# Minibinder variants against glycine cleavage system H protein 2

The target was glycine cleavage system H protein 2 from *Aquifex aeolicus*.

Target sequence: MAEKVEEYRGCVIPKDLYYDIENQVWFKVNEDGTVTVGVTDIGQARAGKIINIRIKPPGKYVKKGKPVASLESGKWAGPVPADIEGEVVERNEKLFDKPDLINEDPYGEGWIAKLKPANLERDLQDLVTGEEAVQKLKEYIEREDVNCGEERAQISKKFYK

Starting minibinder sequence: PSPARYAEMRAVAREIIDNIIAEHIDYYRNGGPAAIEAFLELLEAKLKFRVHAAFPDEDDDDLDALVEEFKPVLRRRARRRVQ

Predicted structure:
Amino acid sequence: MAEKVEEYRGCVIPKDLYYDIENQVWFKVNEDGTVTVGVTDIGQARAGKIINIRIKPPGKYVKKGKPVASLESGKWAGPVPADIEGEVVERNEKLFDKPDLINEDPYGEGWIAKLKPANLERDLQDLVTGEEAVQKLKEYIEREDVNCGEERAQISKKFYK
Amino acid sequence: PSPARYAEMRAVAREIIDNIIAEHIDYYRNGGPAAIEAFLELLEAKLKFRVHAAFPDEDDDDLDALVEEFKPVLRRRARRRVQ
Repeated sequence: MAEKVEEYRGCVIPKDLYYDIENQVWFKVNEDGTVTVGVTDIGQARAGKIINIRIKPPGKYVKKGKPVASLESGKWAGPVPADIEGEVVERNEKLFDKPDLINEDPYGEGWIAKLKPANLERDLQDLVTGEEAVQKLKEYIEREDVNCGEERAQISKKFYK
Repeated sequence: PSPARYAEMRAVAREIIDNIIAEHIDYYRNGGPAAIEAFLELLEAKLKFRVHAAFPDEDDDDLDALVEEFKPVLRRRARRRVQ
């Protein structure tokens, strides 16, 4: 199978997403021009089990750099920044009952919000993708000493589409 | 927000502070005193999360200002509970 994802220290890194490396947020540009937002496999591993989430509601406009969501775990709390400025058009309501879907399936069922971008081309310029993103995320894993666990990586790879 | 609304928000912030300290104090006591600043920073991040969660319709800047107002209260109460 052609590798659509990279694995490093058990962390799964899809090659076709855009990334905010330092905040560990991924962005998927959808065919309809919306952008789906989530937390990377690396980010969920660092945060630990997510116990609470807040997500801006549909219709809310989020300026670049402001939170589209925020997360709480036992050992961490922090924002999911909107690196893509725009209007929230959908949020993952399942996360209010099962926030640890972010840990279990960060690139699938753990998606957080969908945005309608105000200026997609401008905002993508500040993000990385492809082999550059893979390299930078591996460097992040090394710098922050992250390990996602081998068994978990096999599950994540199986469900990434 | 109105003066009455701000009074409500401040009351909720105080309750949040008491709750997050109570939830985490035993963890700190078992983990040792050298980590006090890291512990306080964790509690501040949780204060921010929970204040914003309690008032989803309020302006983020107003909520951030409320959080900054109560960080010293949180830190003082947490330190007293550790000692």

All structures and binding changes described here were predicted by computation, and none was measured.

## A45I and D61S

The first variant combined A45I in helix 2 of the binder with D61S in helix 3. A45 packed against target A77, whereas D61 had no stable contact. Relative to the starting design, which served as the initial reference, the pair was computed to be unfavorable. No reliable binding pose emerged. Branched isoleucine may have been too bulky beside target A77, although the effect of D61S could not be separated.

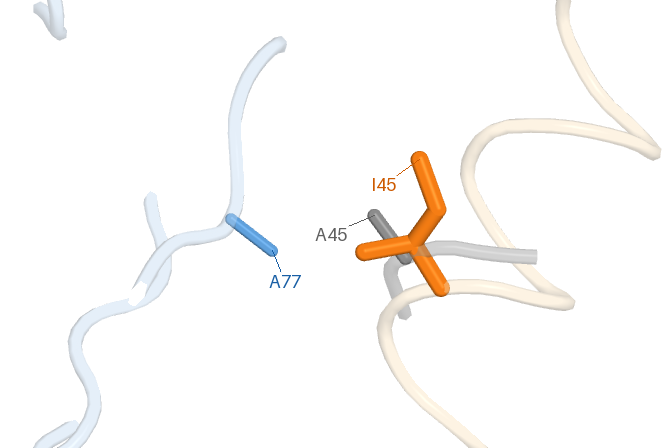
A45I is shown beside target A77, with the old side chain in gray, the new one in orange and target residues in blue. Dashes in these pictures mark polar contacts in a single prediction; the text counts only contacts that most of the models share.

## L42D and H52Y

Both replacements lay in helix 2, where L42 rested on target K75 and W76, and H52 on target R54. The combination was computed to be strongly unfavorable, and the binder could not be placed with confidence. A charged aspartate is a poor substitute for leucine against a tryptophan ring and the nonpolar stem of a lysine, but the larger tyrosine may also have contributed.

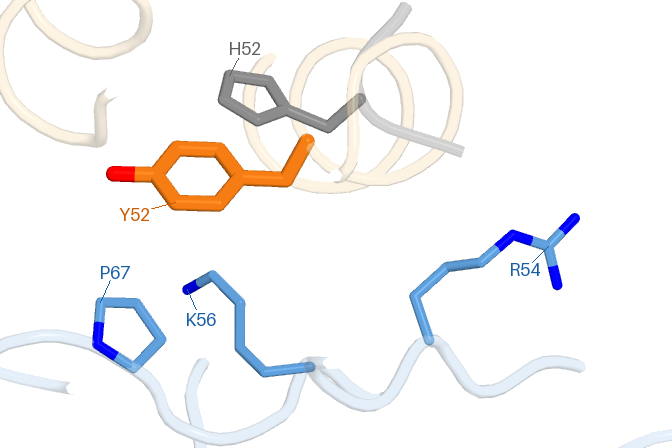
H52Y is shown with target R54, K56 and P67.

## L42V and D60S

Here L42, the partner of target K75 and W76, became valine, and D60 in helix 3, which formed a salt bridge with target K56, became serine. This variant was computed to be unfavorable and yielded no dependable pose. Valine is hydrophobic but has less reach than leucine, and serine cannot form a salt bridge, so either change could have been responsible.

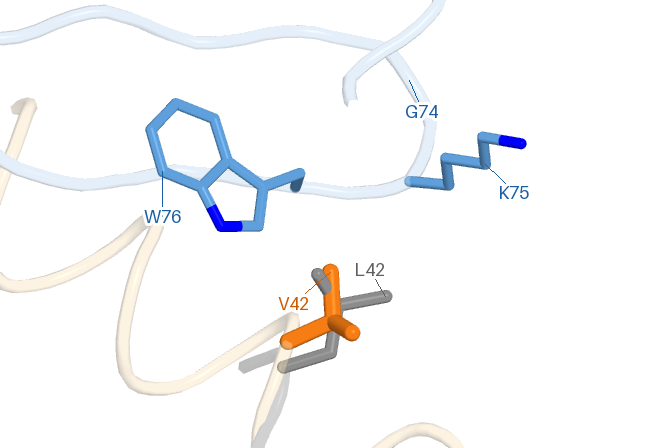
L42V is shown with target G74, K75 and W76.

## A53K

Binder A53, in helix 2, only grazed target R54. Its replacement by lysine was computed to be favorable, and the variant became the reference. K53 hydrogen-bonded to target N52 and packed against both N52 and R54, while the backbone of binder H52 gained a hydrogen bond to R54. The long side chain probably reached a part of the target strand that alanine had left unused.

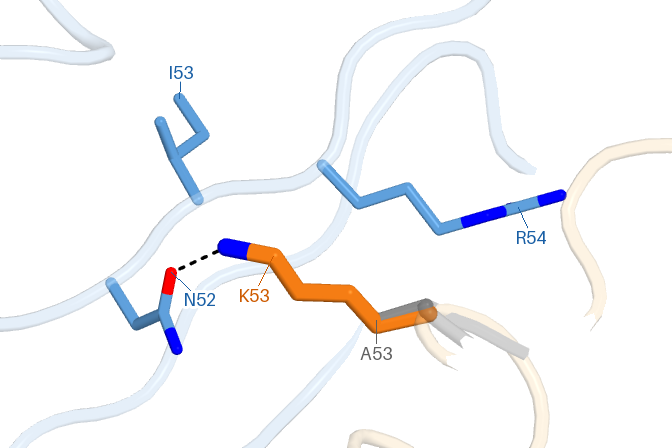
A53K is shown with target N52, I53 and R54.

## A45L and F49R

In helix 2, A45 contacted target A77, and F49 covered a broad patch comprising target N52, I53, R54, S70, L71 and E72. Replacing them with leucine and arginine was computed to be highly unfavorable. The pose became uncertain. Arginine may have put a charge where a nonpolar group fitted better, and leucine may have crowded target A77.

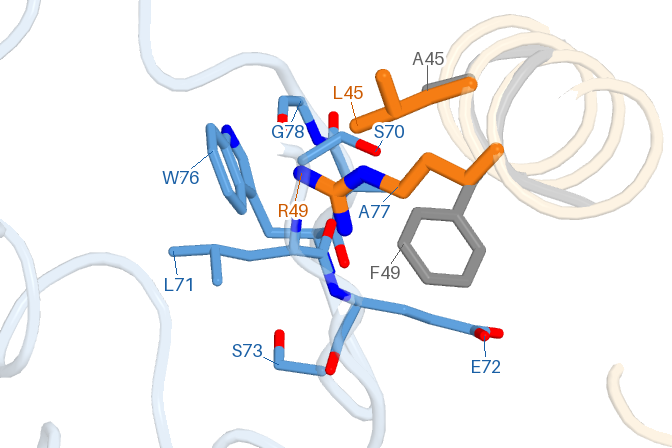
F49R and A45L are superimposed on the reference pose, with target S70 to S73 and W76 to G78.

## K46R

K46, in helix 2, packed and formed a salt bridge with target E72, and it hydrogen-bonded to the backbone of target S73 and G74. The change to arginine was computed to be unfavorable, with no trustworthy pose. Because this replacement was made alone, positive charge was evidently not sufficient. The compact amino group of lysine may fit against this target loop better than a broad, flat guanidinium group.

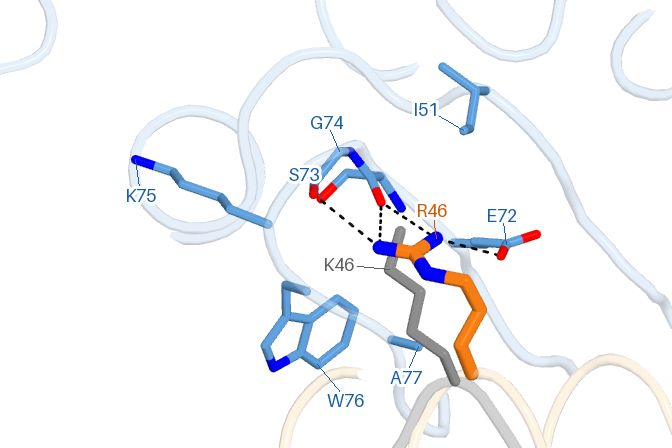
K46R is shown with target I51 and E72 to A77.

## Y27Q and R50F

Y27 in helix 1 lightly touched target K75, and R50 in helix 2 formed a salt bridge with target E72. Together, Y27Q and R50F were computed to be neutral, so the reference was retained. Q27 made no persistent contact, while F50 packed against E72. The salt bridge from position 50 thus appeared dispensable, perhaps because packing compensated and binder K46 could still pair with E72.

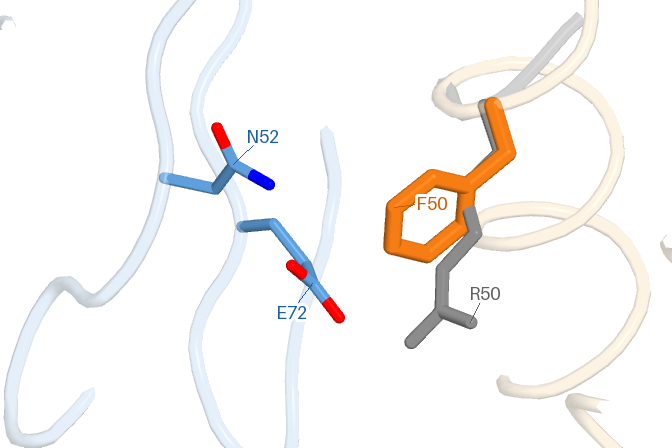
R50F is shown with target N52 and E72.

## L42Y and F49S

This variant altered L42, which lay against target K75 and W76, and F49, which spanned target N52 to R54 and S70 to E72. It was computed to be markedly unfavorable, and no well-defined complex was obtained. Small, polar serine probably left the patch poorly covered, and tyrosine may have fitted badly in the space occupied by leucine.

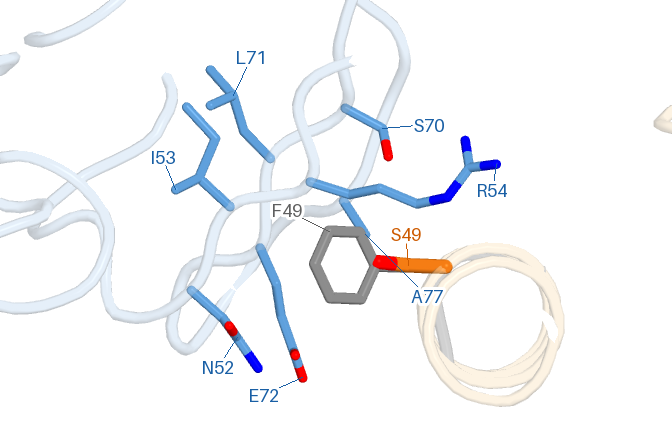
F49S is overlaid on the reference pose, with target N52 to R54, S70 to E72 and A77.

## A45S and K46I

These neighboring replacements involved A45, next to target A77, and K46, which engaged target E72 and the backbone of S73 and G74. The result was computed to be unfavorable, leaving the binder's position unresolved. An isoleucine side chain can supply neither a salt bridge nor hydrogen bonds, which offered a likely explanation. Serine also added polarity to a nonpolar contact.

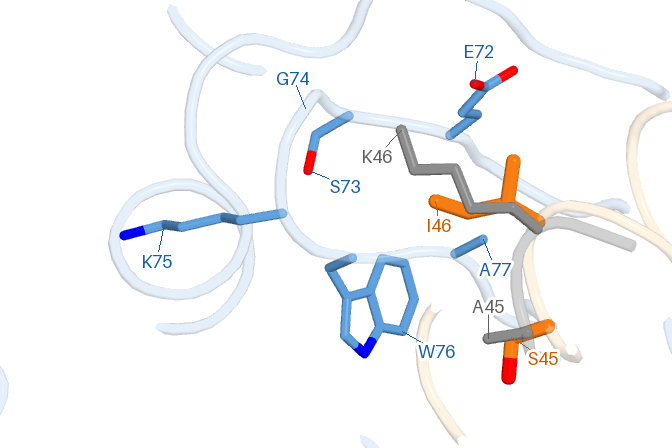
K46I and A45S are shown with target E72 to A77.

## R10E and P56E

R10 in helix 1 had no lasting target contact, and P56, in the loop after helix 2, only brushed target R54. The two glutamate replacements were computed to be favorable and were carried forward. E10 remained without a partner, E56 still only brushed R54, and binder K53 lost its hydrogen bond and packing with target N52. The contacts therefore did not explain the gain. A more negative binder may have complemented target R54, K56 and K60 at longer range.

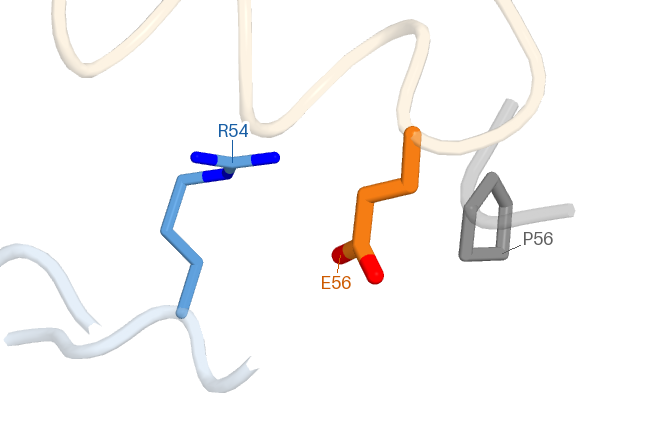
P56E is shown beside target R54.

## F49V and A65E

F49 still covered target N52 to R54 and S70 to E72, while A65 in helix 3 had no regular contact. The variant carrying F49V and A65E was computed to be favorable and became the reference.

V49 packed only against target S70, and E65 gained no partner. Elsewhere, binder K53 recovered its hydrogen bond to target N52 and packed against target I53, and the backbone of binder E56 hydrogen-bonded to target K60. Binder K46 lost its bond to the target G74 backbone. Valine, unlike the arginine and serine tried earlier, kept this position nonpolar, and its smaller size may have let the helix settle more closely. A contribution from A65E could not be excluded.

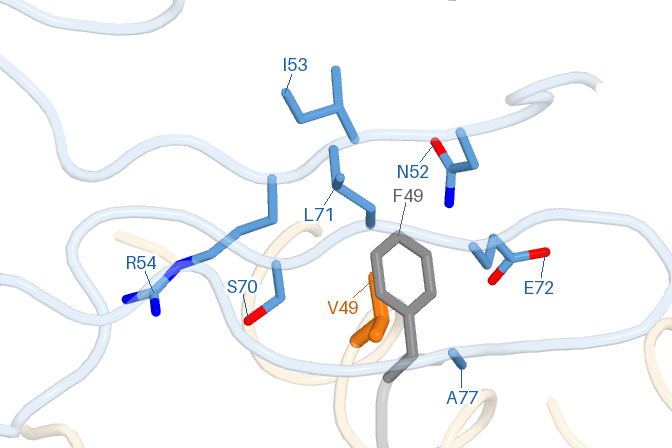
F49V is shown with target N52 to R54, S70 to E72 and A77.

## H24N

H24, in helix 1, made only marginal contact with target G74. Asparagine at this position was computed to be favorable, and the reference was updated. N24 touched G74 just as lightly, so the gain belonged to this replacement but had no evident basis in the contacts.

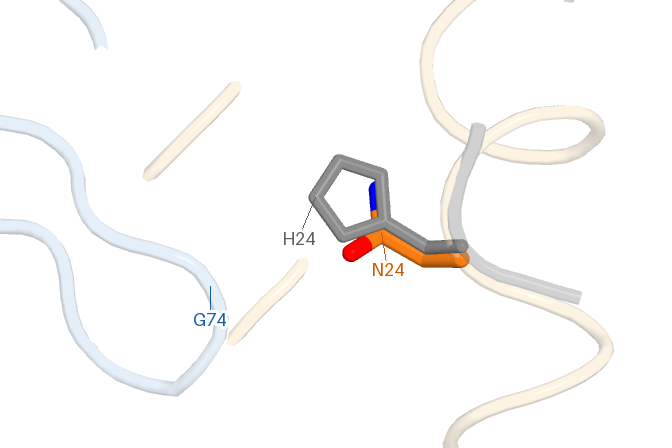
H24N is shown beside target G74.

## Y27F, A35D and H52Q

By this stage, Y27 in helix 1 packed against target K75. A35, in a binder loop, had no steady contact, and H52 in helix 2 lay against target R54. The three replacements were together computed to be favorable, and all were kept.

F27 preserved the packing on K75, and D35 made no stable contact. Q52 still packed against R54 and also hydrogen-bonded to target R54 and S70, while binder V49 gained contact with target L71. The flexible glutamine amide, which can both donate and accept hydrogen bonds, was a plausible source of the gain, though it was not tested alone.

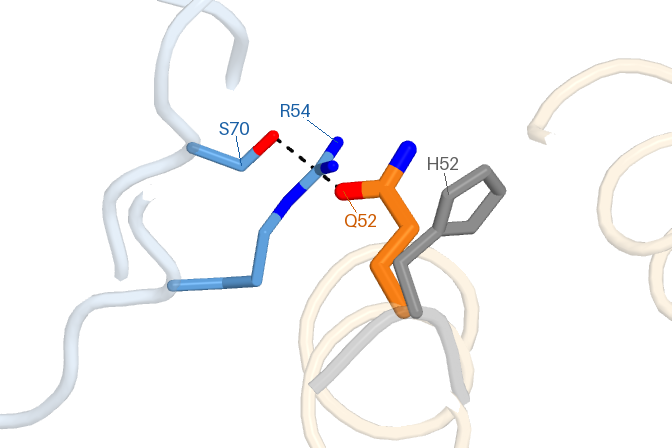
H52Q is shown with target R54 and S70.

## L42W and D57Q

L42 remained against target K75 and W76, and D57, in the binder loop after helix 2, grazed target K60. Changing them to tryptophan and glutamine was computed to be strongly unfavorable. No credible pose was found. As in the earlier variants at position 42, the new side chain may have failed to match the shape of leucine, but the loss of a negative charge near target K60 could also have mattered.

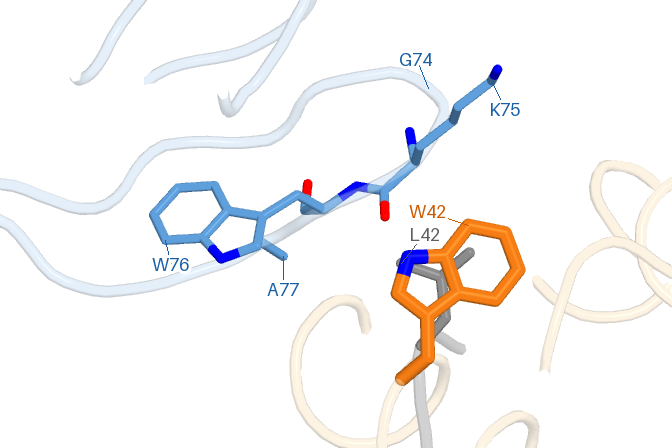
L42W is shown with target G74 to A77.

## Q52H and K53A

This variant restored two starting residues in helix 2. Q52 had hydrogen-bonded to target R54 and S70, K53 had hydrogen-bonded to target N52 and the I53 backbone, and both had packed against R54. The double reversion was computed to be highly unfavorable.

Both H52 and A53 still packed against R54, but of the pair's hydrogen bonding only a link from the H52 backbone to R54 was present. This suggested that the polar side chains, more than the packing, accounted for the value of these positions, consistent with the earlier result for A53K alone.

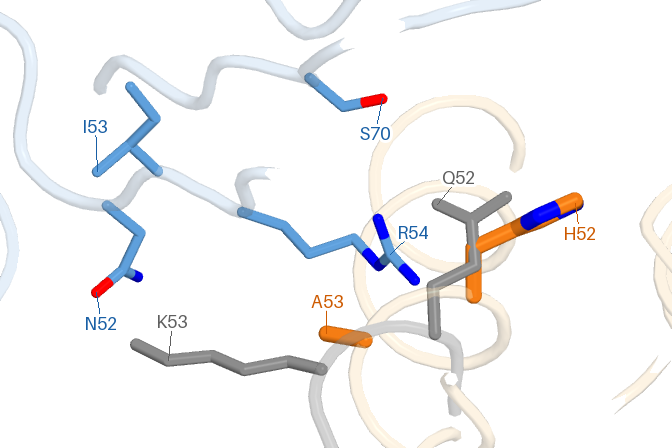
K53A and Q52H are shown with target N52, I53, R54 and S70.

## Final design and target preferences

The best design was the reference established by Y27F, A35D and H52Q, which also carried R10E, H24N, F49V, A53K, P56E and A65E. It had a confidently predicted interface and was computed to be far more favorable than the starting design.

Final sequence: PSPARYAEMEAVAREIIDNIIAENIDFYRNGGPADIEAFLELLEAKLKVRVQKAFEDEDDDDLDELVEEFKPVLRRRARRRVQ

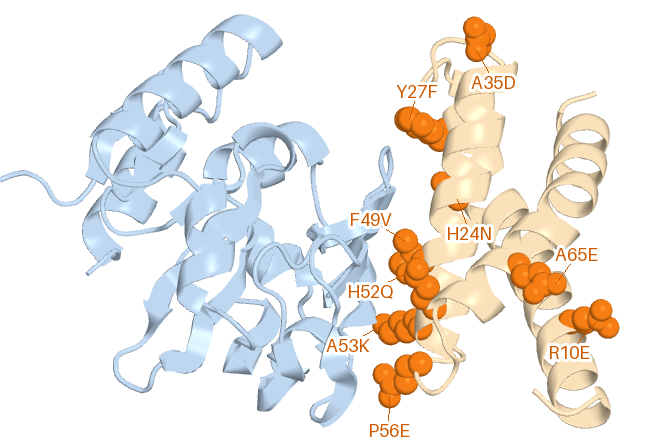
The final complex is shown with the target in pale blue, the binder in pale orange and the side chains that differ from the start as orange spheres.

The predictions favored an interface carried mainly by binder helix 2. At one end, they favored leucine at position 42 against target K75 and W76, alanine at 45 against target A77, and lysine at 46 for target E72 and the S73 backbone, with an aromatic residue at 27 resting on target K75. Further along, they favored a compact hydrophobic residue at 49 over target S70 and L71, followed by glutamine at 52 and lysine at 53 to hydrogen-bond with target S70 and N52 to R54. Acidic residues suited the adjoining basic surface, where binder E56 paired with target R91 and binder D60 with target R54 and K56. Position 50 appeared more tolerant.

The predictions argued against replacing binder L42, enlarging A45 or making it polar, exchanging K46 even for arginine, placing a polar or charged residue at 49, and reverting Q52 and K53 together. Apart from K46R, these cautions rested on variants with paired replacements, so the individual effects remained uncertain.